User: The target is the PH domain of rat PH and SEC7 domain-containing protein 1: AVYKHGALVRKVHADPDCRKTPRGKRGWKSFHGILKGMILYLQKEEYQPGKALSEAELKNAISIHHALATRASDYSKRPHVFYLRTADWRVFLFQAPSLEQMQSWITRINVVAA

The starting binder is a nanobody: QVQLVETGGGLVQPGGSLRLSCTASGFTFRSYFMNWVRQAPGKGLEWLSSIAGFSSESTYADSVKGRFTISRDNAKNTLYLQMNSLQPDDTAVYFCARGEGWGVIEELDYWGQGTQVTVSS

Where do they meet?

Expert: The site spans the target strands carrying Ala7, Val9, Ser30, His32 and Gln95, plus nearby loops. Binder Trp102, in CDR3, covers target Ala7, Val9 and Gln95 through Pro97, while binder Glu100, Val104 and Glu107 engage target Arg78. Numbering is sequential along each chain, with no antibody scheme. All structures and binding outcomes here are computational estimates, and none has been measured.

User: True or false: the binder mutation Phe54Trp would cost some binding.

Expert: True, predicted binding drops. Binder Phe54, in CDR2, only grazes target Ser30, Lys44, Glu45 and Glu46. The larger indole may fit poorly there, but the variant has no reliable pose to confirm that.

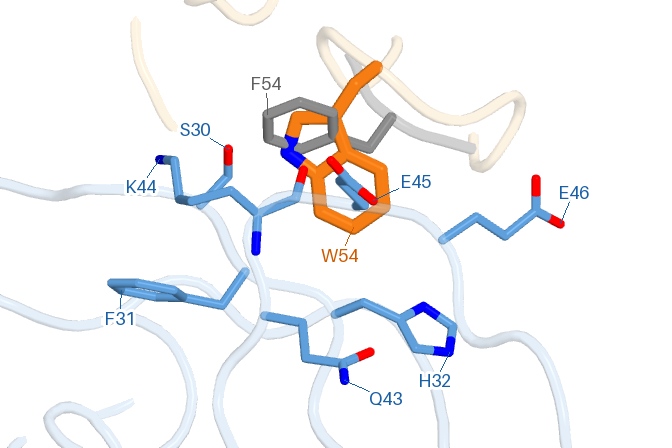
Phe54Trp, with the old side chain gray, the new one orange and target residues, including Ser30, Lys44 and Glu45, blue. In every panel, a dashed line is a polar contact in that particular model; the text follows the consensus of the predictions, so the two can differ.

User: Are Phe33Tyr, Glu100Asp, Val104Ala and Glu107Asp together neutral for binding?

Expert: No, they are predicted to be detrimental. Binder Phe33 rests on target Val9 and Ser30, Glu100 hydrogen-bonds to that serine, and Val104 and Glu107 meet target Arg78 through packing and a salt bridge. Shorter CDR3 side chains may fall short of their partners, though the new contacts are uncertain.

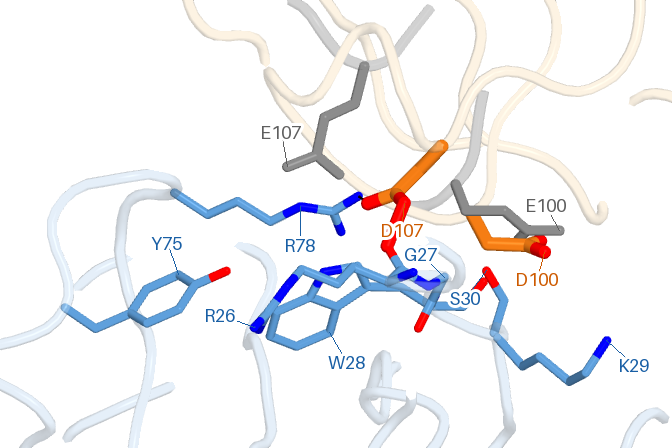
Glu100Asp and Glu107Asp near target Trp28, Ser30 and Arg78.

User: Phe54His, Gly101Ala, Gly103Leu and Glu107Tyr would impair recognition of the target. True?

Expert: True, modelled recognition is impaired, and no dependable pose emerges. Tyrosine lacks the charge that pairs binder Glu107 with target Arg78. The binder's glycines make little contact, but may let CDR3 bend in ways other residues resist.

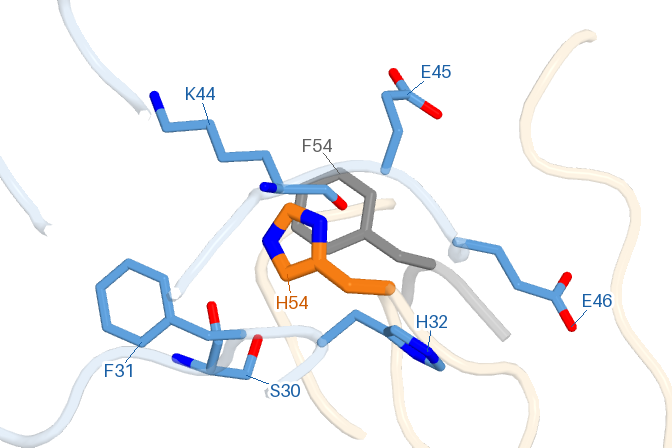
Phe54His beside target Phe31, Lys44 and Glu45.

User: Would Glu100Asp alone cost binding?

Expert: Yes, a loss is predicted. Binder Glu100 lies against target Trp28 and hydrogen-bonds to the side chain and backbone of target Ser30, while its own backbone bonds to target Arg78. The variant cannot be placed confidently. Aspartate keeps the charge but is one carbon shorter, which suggests that reach matters.

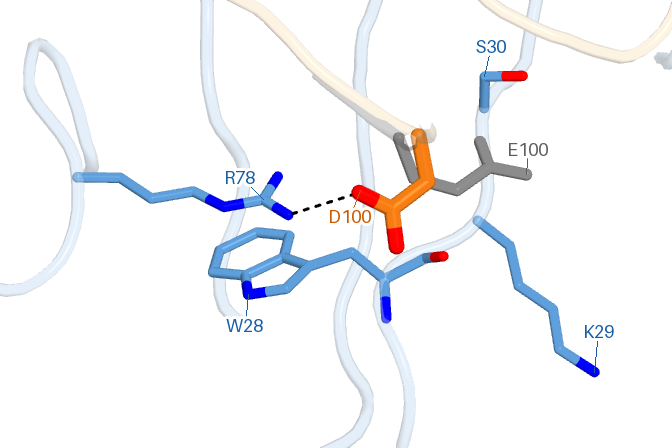
Glu100Asp among target Trp28, Lys29, Ser30 and Arg78.

User: Is combining Phe54Glu, Gly101Phe and Gly103Phe a neutral change?

Expert: No, computed binding worsens, and the pose is unresolved. Binder Gly101 sits at the edge of target Val9, Arg78 and Gln95, where a ring could crowd the loop. Binder Glu54 might also repel target Glu45 and Glu46.

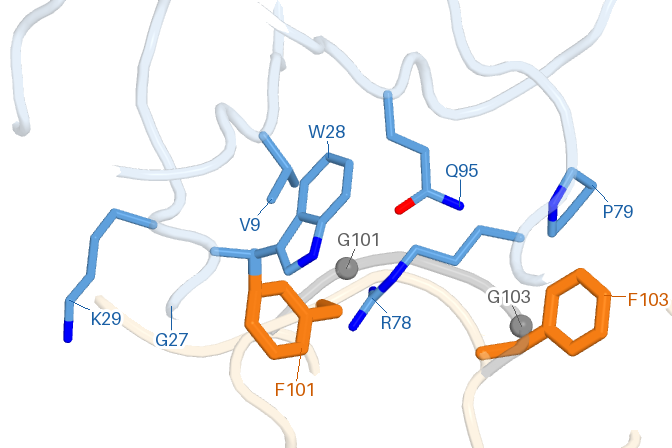
Gly101Phe and Gly103Phe near target Val9, Arg78 and Gln95.

User: Ser31Gly, Ser56Asn, Glu100Asp and Trp102Phe would impair recognition. True?

Expert: True, according to the prediction, which leaves the new contacts unclear. Binder Ser31 just brushes target Ser30, and binder Ser56 has no steady partner. Glu100Asp is unfavorable alone, so this round says little about the smaller ring at binder position 102.

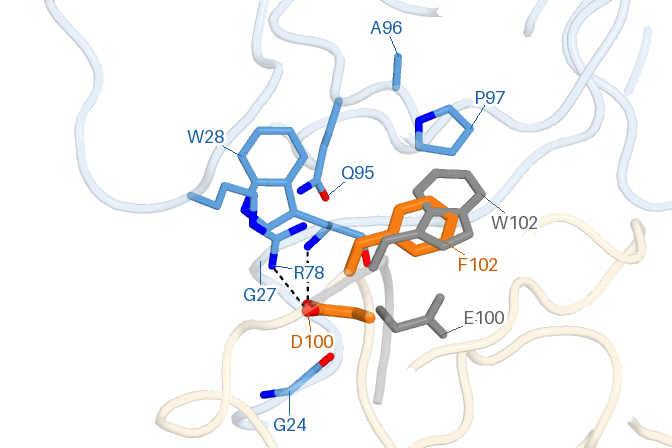
Trp102Phe and Glu100Asp with target Trp28, Arg78, Gln95 and Pro97.

User: True or false: Phe33Ile, Phe54Ala, Trp102Met and Val104Gln would cost some binding.

Expert: True, binding is expected to fall, with no trustworthy pose. The binder loses several aromatic rings, including the one covering target Ala7, Val9 and Pro97, and its valine against target Arg78 becomes polar. Reduced hydrophobic packing is a plausible cause, but no single mutation can be blamed.

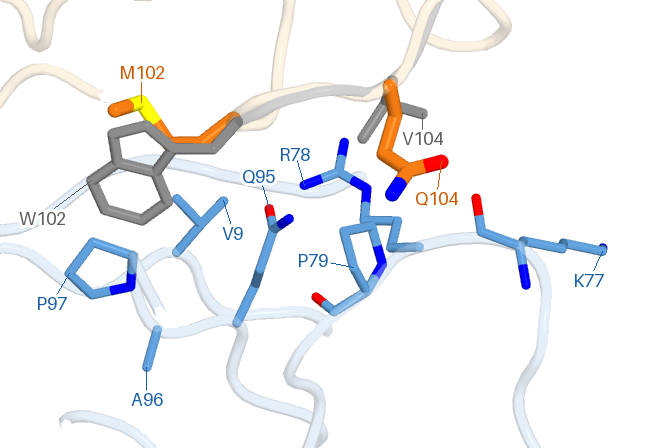
Trp102Met and Val104Gln laid onto the parent's pose, near target Val9, Arg78 and Pro97.

User: Is the set Ser56Asn, Ser58Thr, Glu100Asp and Trp102Phe neutral?

Expert: No, it is predicted to be detrimental. Neither binder serine touches the target consistently, and the variant's placement is uncertain. The shortened acid at binder position 100 could again mask whatever the other mutations do.

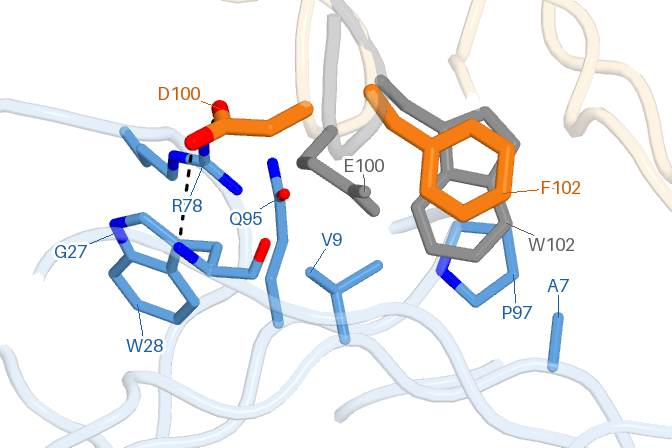
Trp102Phe and Glu100Asp beside target Ala7, Val9, Trp28 and Arg78.

User: Phe54Ile, Ser55Thr and Trp102Ser would impair recognition. True?

Expert: True, predicted recognition suffers, and no clear pose remains. Binder Phe54 and Ser55 make only glancing contact, whereas Trp102 covers a largely nonpolar target patch. Small, polar serine probably cannot cover it, although that mutation is not isolated.

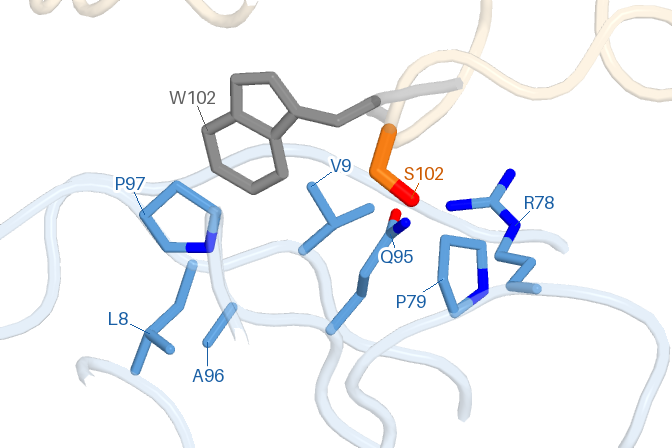
Trp102Ser laid onto the parent's pose, facing target Val9, Gln95, Ala96 and Pro97.

User: True or false: Phe33Met would cost some binding.

Expert: False; predicted binding improves, and this becomes the parent sequence. In CDR1, binder Met33 keeps the phenylalanine's contact with target Ser30 but no longer presses against Val9, while binder Glu100 gains packing against target Lys29. The flexible side chain may let its neighbors settle more favorably.

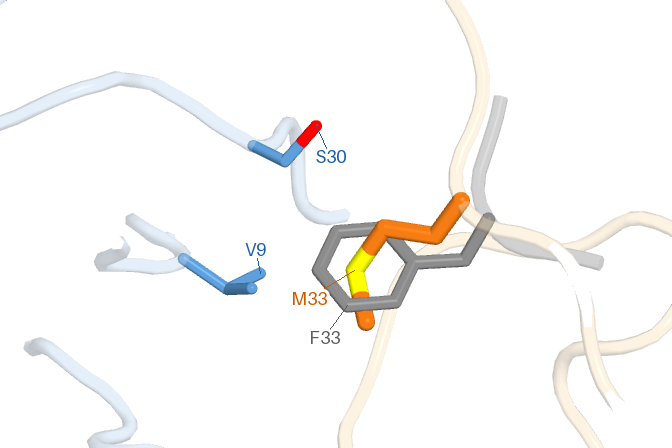
Phe33Met beside target Val9 and Ser30.

User: On that parent, is Phe54Asp neutral?

Expert: No, it weakens computed binding and is dropped. Binder Phe54 now lies against target Ser30, Phe31, Lys44 and Glu45, while the aspartate variant has no convincing pose. A negative charge beside target Glu45 and Glu46 is a likely liability.

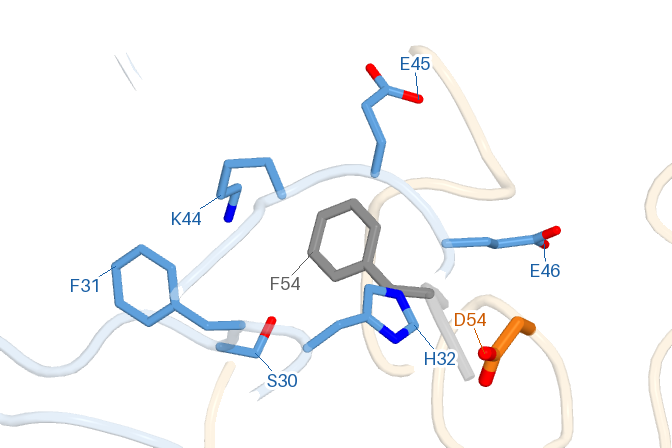
Phe54Asp near target Lys44, Glu45 and Glu46.

User: Met33Tyr would impair recognition. True?

Expert: True, modelled recognition declines, so methionine stays. Binder Met33 rests on target Ser30, but the tyrosine's contacts cannot be assigned reliably. With phenylalanine also trailing methionine, a rigid ring seems less suited to this spot.

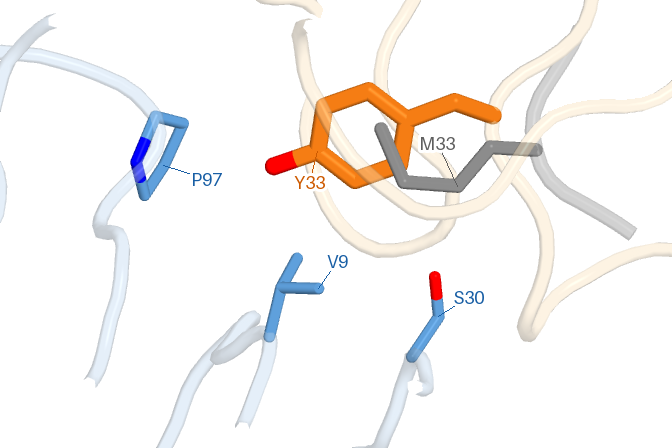
Met33Tyr with target Val9, Ser30 and Pro97.

User: True or false: Glu57Asp, Trp102Phe and Glu106Asp would cost some binding.

Expert: False; the design gains predicted binding and becomes the parent sequence. Binder Asp57 still touches target Ala7 and Pro97 and hydrogen-bonds to the Ala7 backbone. Binder Phe102 keeps the tryptophan's packing partners and its backbone hydrogen bond to target Gln95, so a smaller ring appears sufficient. Binder position 106 has no steady contact either way. These unchanged contacts do not explain the gain.

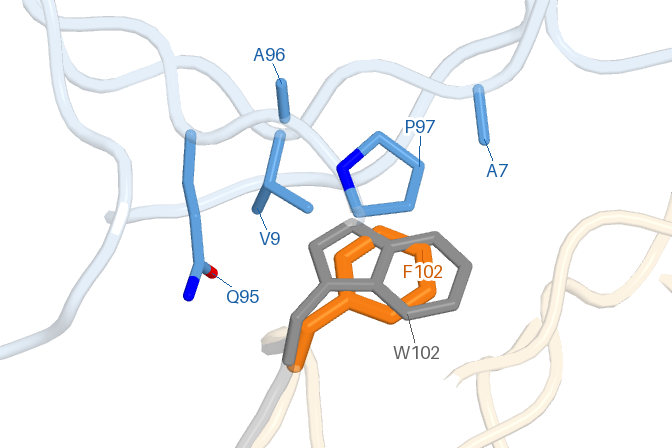
Trp102Phe against target Ala7, Val9, Gln95, Ala96 and Pro97.

User: Are Ala52Leu, Phe54Ala, Ser56Gly and Leu108Phe neutral as a group?

Expert: No, they are predicted to be beneficial, and all join the parent sequence. Binder Ala52 hardly reaches target Ala7, whereas Leu52 nestles against target Ala7, Ser30 and Phe31. Binder Ala54 keeps only the contact with target Glu45, and binder positions 56 and 108 still lack steady partners.

Nearby, binder Ser55 gains a backbone-to-backbone hydrogen bond with target Lys44. Binder Asp57 leaves target Pro97 and gains packing and a hydrogen bond with His32. Moving bulk from position 54 to 52 may let CDR2 sit closer, though the credit belongs to the whole set.

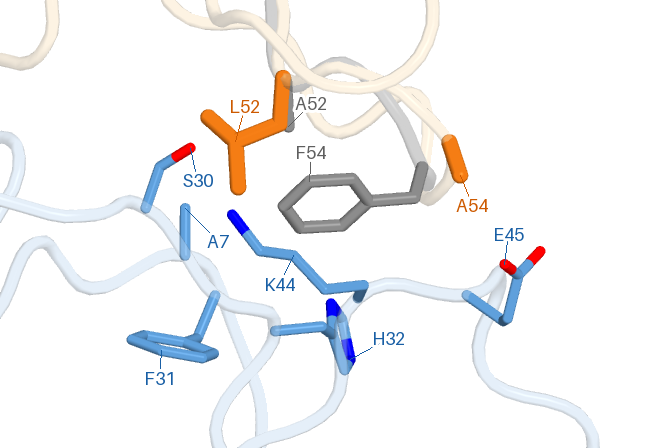
Phe54Ala and Ala52Leu, with the old binder laid onto the new pose, near target Ala7, Ser30, Phe31 and Glu45.

User: Met33Gln, Glu100Met and Gly101Tyr would impair recognition. True?

Expert: True, and the predicted loss is large, so the parent sequence stands. Binder Met33 and Gly101 only skim the target in that parent, and the variant has no credible pose. Methionine cannot reproduce the carboxylate hydrogen bonds from binder Glu100 to target Ser30, and tyrosine may crowd CDR3; either could contribute.

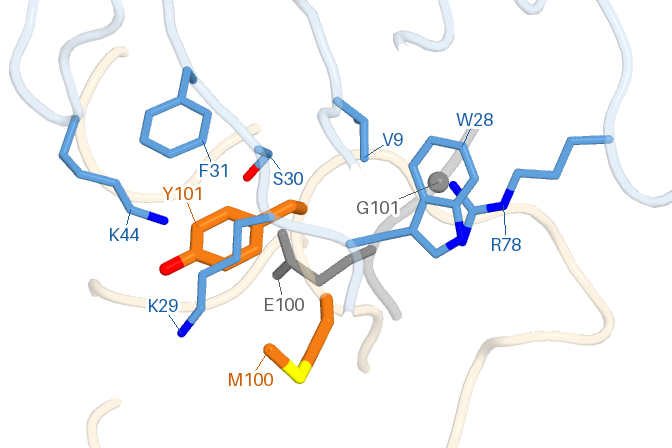
Glu100Met and Gly101Tyr laid onto the parent's pose, near target Trp28, Ser30 and Arg78.

User: True or false: Ala54Leu, Asp57Glu and Phe102Met would cost some binding.

Expert: True, computed binding falls sharply, and the mutations are dropped. Binder Leu54 adds contact with target Lys44. Binder Glu57 keeps target Ala7 and picks up Gly6, but loses the packing and hydrogen bond with His32. Binder Met102 gives up target Ala7 while keeping its other partners. Those losses may outweigh the additions, though their separate effects are unknown.

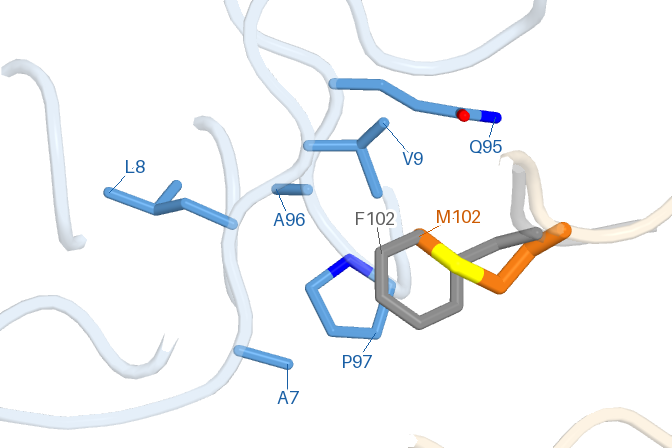
Phe102Met facing target Ala7, Val9, Gln95 and Pro97.

User: Which design comes out best overall?

Expert: The one carrying Phe33Met, Ala52Leu, Phe54Ala, Ser56Gly, Glu57Asp, Trp102Phe, Glu106Asp and Leu108Phe. Its predicted binding is far better than the starting design's, with moderate confidence in the modelled interface.

Its sequence is: QVQLVETGGGLVQPGGSLRLSCTASGFTFRSYMMNWVRQAPGKGLEWLSSILGASGDSTYADSVKGRFTISRDNAKNTLYLQMNSLQPDDTAVYFCARGEGFGVIDEFDYWGQGTQVTVSS

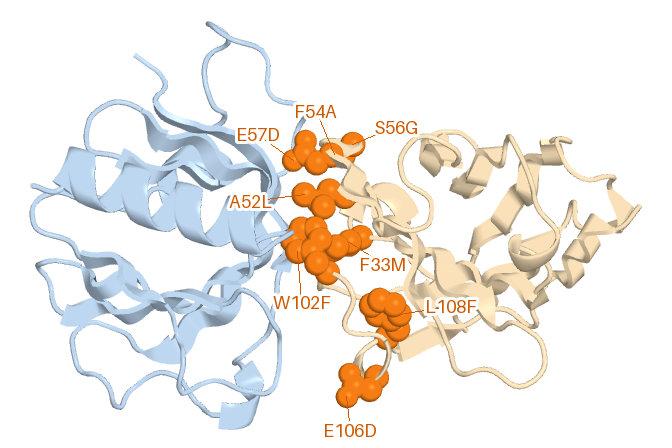
The whole final complex, with the target pale blue, the binder pale orange and side chains that differ from the start as orange spheres.

User: What does this target want from a binder?

Expert: In the binder's CDR3, the predictions favor glutamate at 100, long enough to reach target Ser30, and an aromatic ring at 102 over target Ala7, Val9 and Gln95 through Pro97. Binder Val104 and Glu107 supply packing and a complementary charge for target Arg78, though neither is varied alone.

In CDR1, they favor flexible methionine at 33, and binder Arg30 forms a salt bridge with target Glu45 in the final model. In CDR2, they favor a combination: hydrophobic leucine at 52, small alanine at 54, the Ser55 backbone paired with target Lys44, and aspartate at 57 linking target Ala7 and His32.

The clearest things to avoid in the binder are aspartate at 100, tyrosine at 33, and tryptophan or aspartate at 54. The predictions also disfavor designs that remove the ring at 102 or replace Gly101 and Gly103, although that evidence comes only from combined mutations.